The starting design is a nanobody (VHH) set against the energy transducer TonB from Dysgonomonas sp. BGC7. Every structure and outcome here comes from computation, and none has been measured.

TonB sequence: MTVEQMPSFPGGEAEMHKYIASNLKYPEKAKEEGIQGRVTVRFVVSKQGDITNTVILRGIDPECDKEVVRMLKSMPRWIPGSQDGKTVPVYYTIPIIFKLNN

Starting nanobody: QVQLVESGGGLVQAGGSLRLSCAASGSLSSNYLMGWYRQAPGKERELVAAITSRGYTNYADSVKGRFTISRDNAKNTVYLQMNSLKPEDTAVYYCNFEDLSRPNFLVGLGGYWGKGTPVTVSS

Computed backbone of the complex, before any changes:
Amino acid sequence: MTVEQMPSFPGGEAEMHKYIASNLKYPEKAKEEGIQGRVTVRFVVSKQGDITNTVILRGIDPECDKEVVRMLKSMPRWIPGSQDGKTVPVYYTIPIIFKLNN
Amino acid sequence: QVQLVESGGGLVQAGGSLRLSCAASGSLSSNYLMGWYRQAPGKERELVAAITSRGYTNYADSVKGRFTISRDNAKNTVYLQMNSLKPEDTAVYYCNFEDLSRPNFLVGLGGYWGKGTPVTVSS
């Protein structure tokens, strides 16, 4: 099924990626253990723009997966999706990358 | 096509336990999400627990530590073990199946849903 207007992070995808880069905290234990990878998470953007019903579809580590959920819940309210002129709750799926620096 | 049959609901006293079952049949994809949602009168349907085809489990904060979702691959059945039940858990519980290889973006209109099984927790 498709949605006429998908929800969006305030300011668009570029601002969403900037928010993620600034607010995702690498768990210290995962960092020490060298854990890296992609966490795939789906959530609902509600009719009010709130993030609800988060589901880890593919995780890498319990602490990394938990941090993804925390970070998503810290986001500002999204612009909700719409269908037939009404706001509707919409599923949104994104990858969150944990990569170690030097 | 996927069909879902729920069972195991009923009336139970607070502190008690129930086990819900959801049997799936039909053309099941290898990449899916199955789960349980609940809806109390006058409230929106909310996610309770979900399990992926790879075995990742997810729980609502309100049920963590009390509810356990599990899957029997041989029977294509998902279970929700509900322990330490509270009156706040009273709702109709719906099984949901989603084929993750064919995404649906509209909540509540996509995927396959069971008819619901009522759970009443009395004090």
């Amino acid at each position: 099924m498709t949605v006429e207007q998908m929800p969006s992070f305030p300011g668009g995808e570029a601002e969403m990626h900037k928010y993620i880069a600034s607010n995702l905290k690498y768990p210290e234990k995962a960092k020490e253990e060298g854990i890296q990878g992609r966490v795939t998470v789906r959530f609902v953007v509600s009719k009010q723009g709130d993030i609800t019903n988060t589901v880890i579809l593919r995780g890498i580590d319990p602490e990394c997966d938990k941090e993804v959920v925390r970070m998503l819940k810290s986001m500002p309210r999204w612009i909700p999706g719409s269908q037939d002129g009404k706001t509707v709750p919409v599923y949104y799926t994104i990858p969150i990358i944990f990569k170690l620096n030097n | 096509q996927v069909q879902l049959v729920e069972s195991g609901g009923g009336l139970v006293q607070a502190g008690g336990s129930l086990r819900l079952s959801c049997a799936a049949s039909g053309s099941l994809s290898s990449n899916y999400l199955m789960g349980w949602y609940r809806q109390a009168p006058g409230k929106e349907r909310e996610l309770v627990a979900a399990i992926t085809s790879r075995g990742y489990t997810n729980y609502a904060d309100s049920v963590k530590g009390r509810f356990t979702i599990s899957r029997d691959n041989a029977k294509n059945t998902v279970y929700l073990q509900m322990n330490s039940l509270k009156p706040e858990d009273t709702a109709v519980y719906y099984c949901n199946f989603e084929d993750l290889s064919r995404p649906n973006f509209l909540v509540g209109l996509g995927g396959y849903w069971g008819k619901g099984t009522p759970v009443t927790v009395s004090s």

Numbering is sequential along each chain, with no antibody scheme applied. The nanobody's CDR1 and CDR2 sit against the strand carrying TonB's Val55, Ile56 and Leu57. Its CDR3 runs beside TonB's Pro89 to Tyr91, pairing backbone to backbone, and reaches the target's Met1, Val3 and Met6. Salt bridges link the binder's Glu98 and Asp61 to TonB's Arg42 and Lys73, respectively. Each round makes substitutions in the best design so far and is compared with it.

## Round 1: positions 56 and 100

What does Y56V + L100I do to binding? Predicted binding is about the same, and neither substitution is kept. In CDR2, Tyr56 lies against TonB's Arg58 and Gly59 and hydrogen-bonds to the latter's backbone, while the smaller valine meets TonB's Ile56 instead. In CDR3, isoleucine only grazes the target's Leu57, where leucine rested. The new hydrophobic contact may offset these losses.

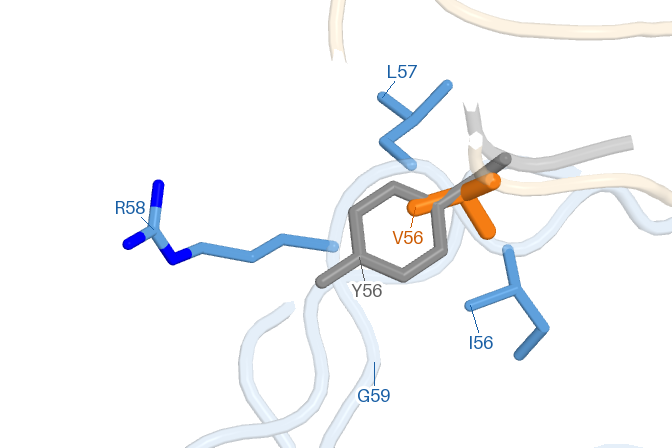
Y56V near TonB's Ile56, Leu57, Arg58 and Gly59, with the old side chain gray, the new one orange and target residues blue. The close-ups each come from a single predicted structure, whose polar contacts are dashed; only those that persist from model to model count as bonds in the text.

## Round 2: all three CDRs

Is the binder improved by L33F + T52A + L100V + F105S? It appears not; predicted binding is far worse, with no reliable pose. The binder's Leu33 (CDR1) normally touches TonB's Val55, its Thr52 (CDR2) and Leu100 meet TonB's Leu57, and its Phe105 (CDR3) covers TonB's Met6. Enlarging the first and shrinking the rest may spoil the hydrophobic fit.

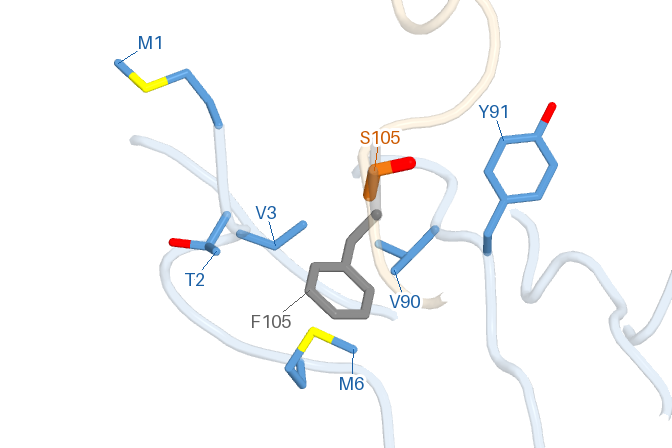
F105S near TonB's Met1, Val3, Met6 and Tyr91.

## Round 3: neighbours in CDR3

Does F105L + L106P improve binding? Yes, in the prediction, and both are carried forward. Leu105 keeps the backbone bond to TonB's Tyr91 but leaves its Met6, while Pro106 keeps the target's Val3 but leaves its Met1. The binder's Asn104 gains a hydrogen bond to TonB's Thr93 backbone as Tyr56 loses its bond to TonB's Gly59. Proline restricts backbone motion, so the pair may steady the loop in a useful shape.

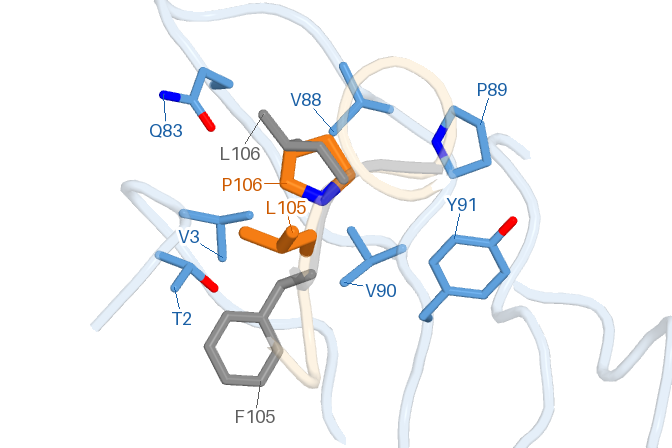
F105L + L106P near TonB's Val3, Pro89, Val90 and Tyr91.

## Round 4: positions 56 and 105

Does Y56V + L105Y weaken or strengthen binding? It is predicted to weaken it. The binder's position 56 trades TonB's Leu57 for its Ile56. Tyr105 retains the backbone bond to the target's Tyr91 and adds side-chain contact with it. These contacts do not explain the decline.

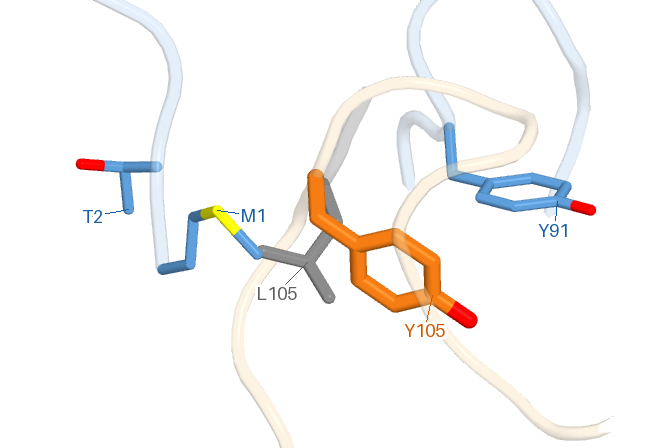
L105Y near TonB's Met1, Thr2 and Tyr91.

## Round 5: CDR1 and CDR2

Should we expect L33V + Y56F to change binding? Yes, for the worse, according to the prediction. The binder's Leu33 spans TonB's Val55 and Leu57, but the shorter valine hardly reaches Val55. Phe56 spreads over the target's Leu57 to Gly59, yet Asn104 loses its bond to TonB's Thr93. The losses may outweigh the broader aromatic contact.

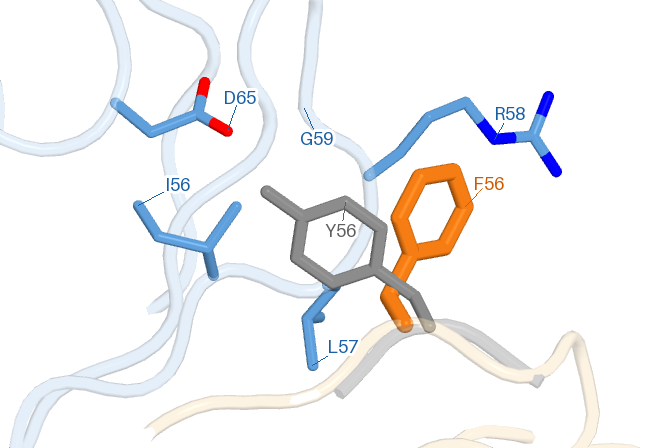
Y56F near TonB's Ile56, Leu57, Arg58 and Gly59.

## Round 6: along CDR3

Can E98D + P103S + V107L + G110P be regarded as beneficial? No, it is predicted to be highly detrimental, leaving the binder's placement uncertain. The substitutions shorten Glu98, which pairs with TonB's Arg42, and enlarge Val107, which nestles among TonB's Val44 and Pro89 to Tyr91. The binder's Pro103 and Gly110 make little contact, but replacing them changes backbone flexibility and could reshape the loop.

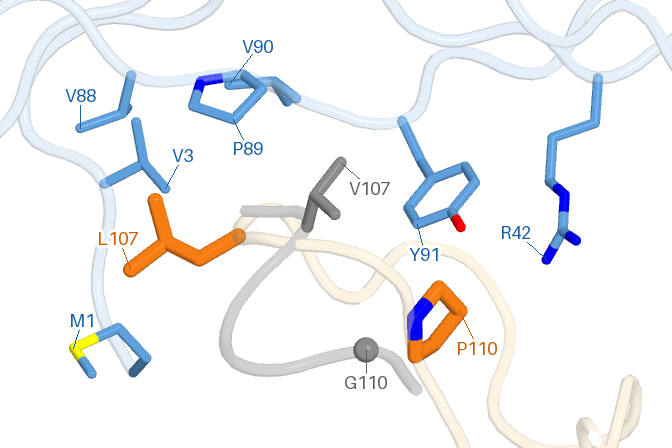
V107L + G110P near TonB's Met1, Pro89, Val90 and Tyr91.

## Round 7: positions 104 to 107

What follows from N104W + L105F + P106Q + V107L? Predicted binding falls sharply, and no dependable pose emerges. This binder stretch supplies backbone-directed hydrogen bonds to TonB's Pro89, Tyr91 and Thr93. Tryptophan cannot copy asparagine's small amide, and glutamine lacks proline's rigidity, though no single cause can be picked out.

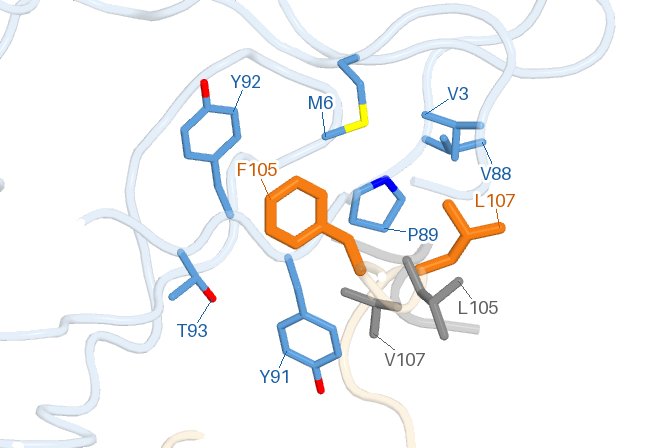
L105F + V107L near TonB's Met6, Pro89, Tyr91 and Thr93.

## Round 8: two leucines

Is the binder improved by L33G + L100Y? It appears not; predicted binding is much worse, and the pose is unresolved. Both binder leucines touch TonB's Leu57, and Leu33 also meets its Val55. Glycine removes one side chain and tyrosine adds a bulky ring, plausibly leaving a gap beside a crowded spot.

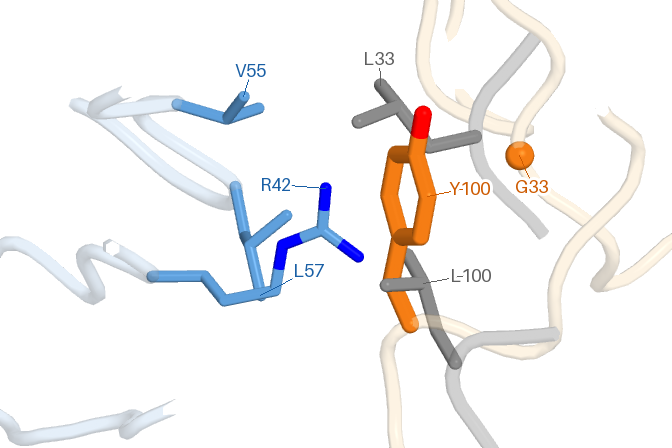
L33G + L100Y near TonB's Arg42, Val55 and Leu57.

## Round 9: positions 106 and 110

Does P106L + G110Y improve binding? No, it makes predicted binding worse. Both new side chains reach TonB's Met1, and the binder's Tyr56 regains its bond to TonB's Gly59. However, Asn104 loses its hold on the target's Met6 and Thr93. That partly reverses round 3, suggesting that the proline helps position the nearby asparagine.

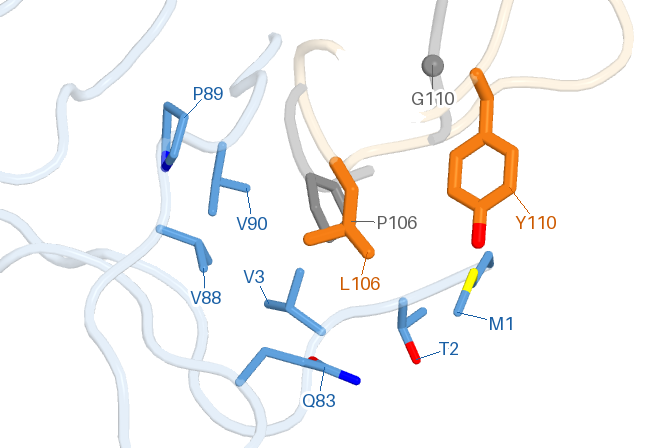
P106L + G110Y near TonB's Met1, Val3 and Val88.

## Round 10: CDR1 and CDR3

Does M34R + L100I + L105Y + P106L weaken or strengthen binding? The prediction is that it weakens. The binder's position 34, in CDR1, has no stable target contact before or after. Ile100 stays on TonB's Leu57, Tyr105 leans on its Tyr91, and Leu106 adds its Val88. The extra contact does not account for the drop; losing the proline or putting a charge at a usually inward-facing position might.

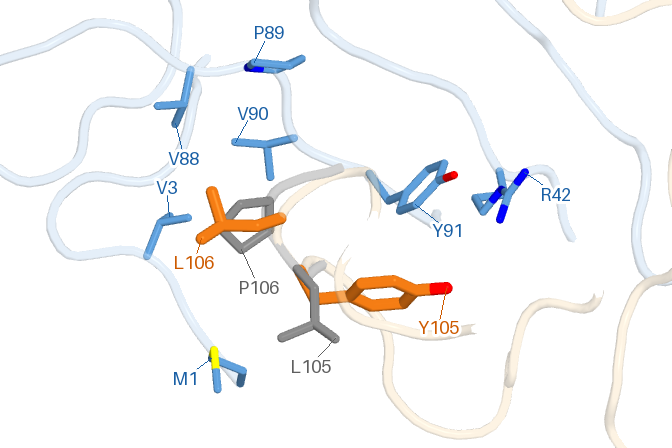
L105Y + P106L near TonB's Val3, Val88 and Tyr91.

## Round 11: CDR2 and CDR3

Should we expect Y56V + P103L + L105Y + G110Y to change binding? Yes, predicted binding is far better, and all four are carried forward. Where Pro103 only brushed TonB's Thr93, Leu103 rests against it and hydrogen-bonds through its own backbone, which has the NH that proline lacks. Tyr110 bonds to the backbone of TonB's Met1, while Val56 and Tyr105 meet the target's Ile56 and Tyr91. The gain comes despite the binder's Glu98 losing its salt bridge.

Round 4 tested Y56V + L105Y alone and fared worse, so adding P103L + G110Y makes the difference, although their shares cannot be separated.

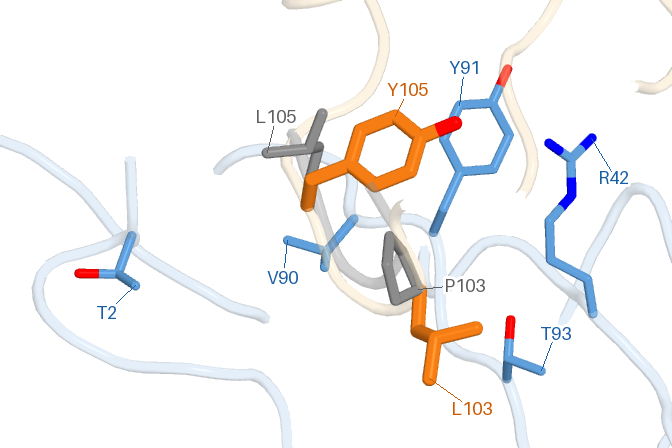
P103L + L105Y near TonB's Arg42, Tyr91 and Thr93.

## Round 12: positions 100 and 109

Can L100I + L109A be regarded as beneficial? Yes, it is predicted to help, and both are kept. Ile100 meets TonB's Leu57 as leucine did, while Ala109 in CDR3 nearly gives up leucine's contact with TonB's Met1. No new contact explains the gain, though a smaller side chain may leave more room for the binder's Tyr110.

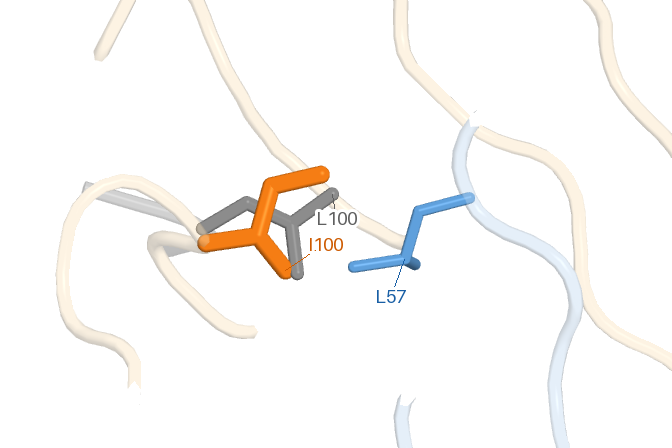
L100I beside TonB's Leu57.

## Round 13: two phenylalanines

What is the consequence of L103F + Y105F? Binding is predicted to be greatly reduced. Phe103 still touches TonB's Thr93 but loses the backbone hydrogen bonds, whereas Phe105 preserves the contacts with TonB's Tyr91. The binder's Leu33 also slips off TonB's Leu57. Glu98 recovers its salt bridge, which apparently cannot make up for these losses.

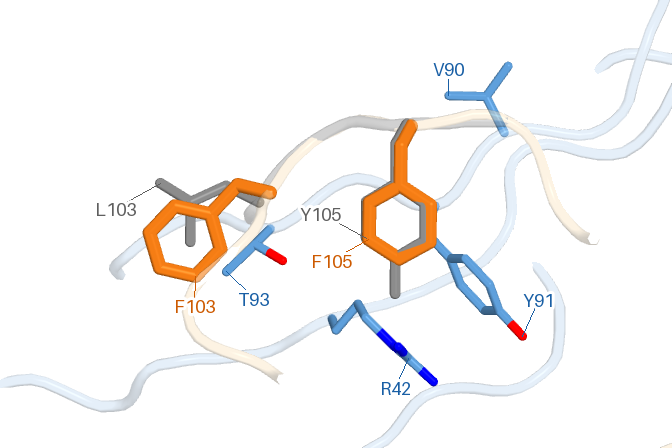
L103F + Y105F near TonB's Arg42, Tyr91 and Thr93.

## Round 14: positions 33 and 58

Is the binder improved by L33I + N58R? It appears not; predicted binding is far worse, without a trustworthy pose. The binder's Asn58, in CDR2, lies against TonB's Val55 and Ile56 and hydrogen-bonds to the Ile56 backbone. A long, charged arginine may fit poorly there, and isoleucine's earlier branch could disturb Leu33's fit against TonB's Val55 and Leu57.

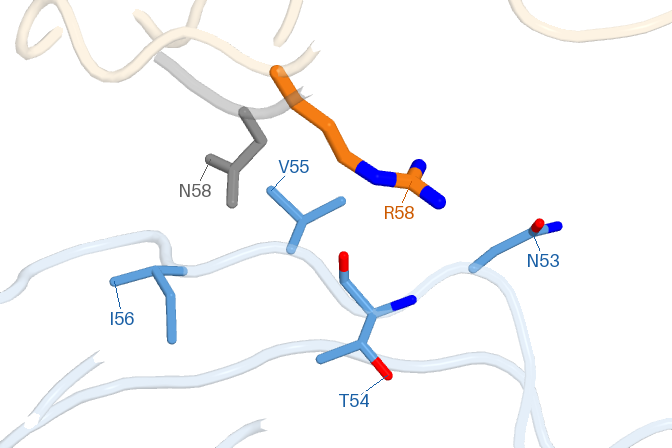
N58R near TonB's Asn53, Thr54, Val55 and Ile56.

## Round 15: two valines

Does V56L + V107L improve binding? No, it makes predicted binding much worse. Leu56 extends from TonB's Ile56 to its Leu57 and Arg58, and Leu107 keeps all of valine's partners, including the backbone bond to TonB's Pro89. The contacts offer no explanation, though a larger side chain can strain a site while touching the same neighbours.

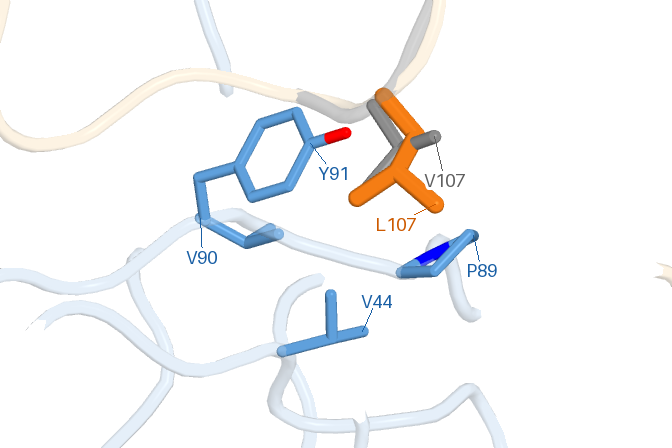
V107L near TonB's Val44, Pro89, Val90 and Tyr91.

## Round 16: positions 103 and 104

Does L103Y + N104Y weaken or strengthen binding? It weakens predicted binding greatly. Tyr103 keeps its backbone bonds to TonB's Thr93, so an aromatic ring need not break them. Tyr104 still touches TonB's Met6 and Tyr92 but loses asparagine's bond to Thr93, and the binder's Leu33 again leaves TonB's Leu57. Those losses may outweigh a new bond from Tyr105 to the target's Arg42.

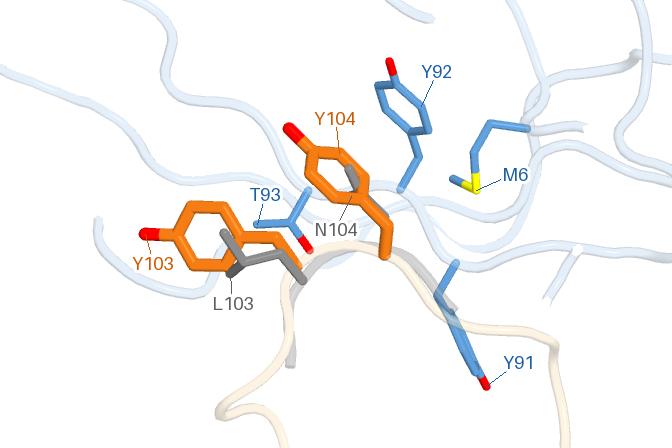
L103Y + N104Y near TonB's Met6, Tyr92 and Thr93.

## Round 17: positions 98 and 107

Should we expect E98Y + V107I to change binding? Yes, the prediction is far worse, and no credible pose is found. The binder's Glu98 and Val107 both touch TonB's Tyr91, and both are replaced by larger residues. Crowding is plausible, but either substitution could be responsible.

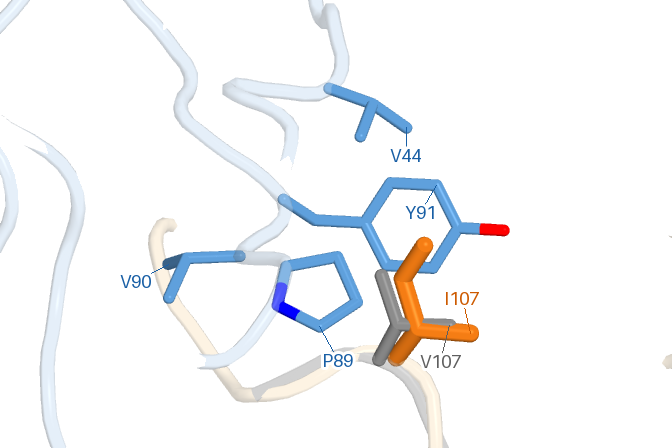
V107I near TonB's Val44, Pro89, Val90 and Tyr91.

## What this target wants

The best design overall comes from round 12 and differs from the start by Y56V + L100I + P103L + F105Y + L106P + L109A + G110Y. It has a confidently modelled interface and is predicted to bind far better than the starting nanobody.

Final nanobody: QVQLVESGGGLVQAGGSLRLSCAASGSLSSNYLMGWYRQAPGKERELVAAITSRGVTNYADSVKGRFTISRDNAKNTVYLQMNSLKPEDTAVYYCNFEDISRLNYPVGAYGYWGKGTPVTVSS

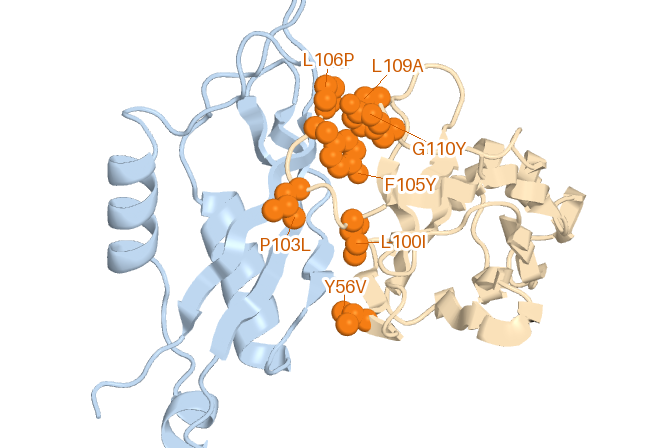
The whole final complex, with TonB pale blue, the nanobody pale orange and side chains that differ from the start as orange spheres.

The predictions favor a CDR3 that hydrogen-bonds along TonB's Pro89, Tyr91 and Thr93. In the binder, that means leucine with its backbone NH at 103, a small amide at 104, tyrosine at 105, rigid proline at 106 and compact valine at 107. Tyr110, beside a small Ala109, holds the target's Met1.

Against TonB's Val55 to Leu57, they favor medium aliphatic side chains at binder positions 33 and 100, with Val56 alongside and Asn58 bonding to the target backbone. Glu98 remains against TonB's Tyr91, but its salt bridge seems dispensable.

The substitutions to avoid are those that replace the binder's Leu33, Asn104 or Pro106, enlarge Val107, or put an aromatic ring at 103. Every such variant is predicted to bind worse, although each also carries other changes. Above all, the predictions favor preserving backbone pairing and a close fit over simply touching more of TonB.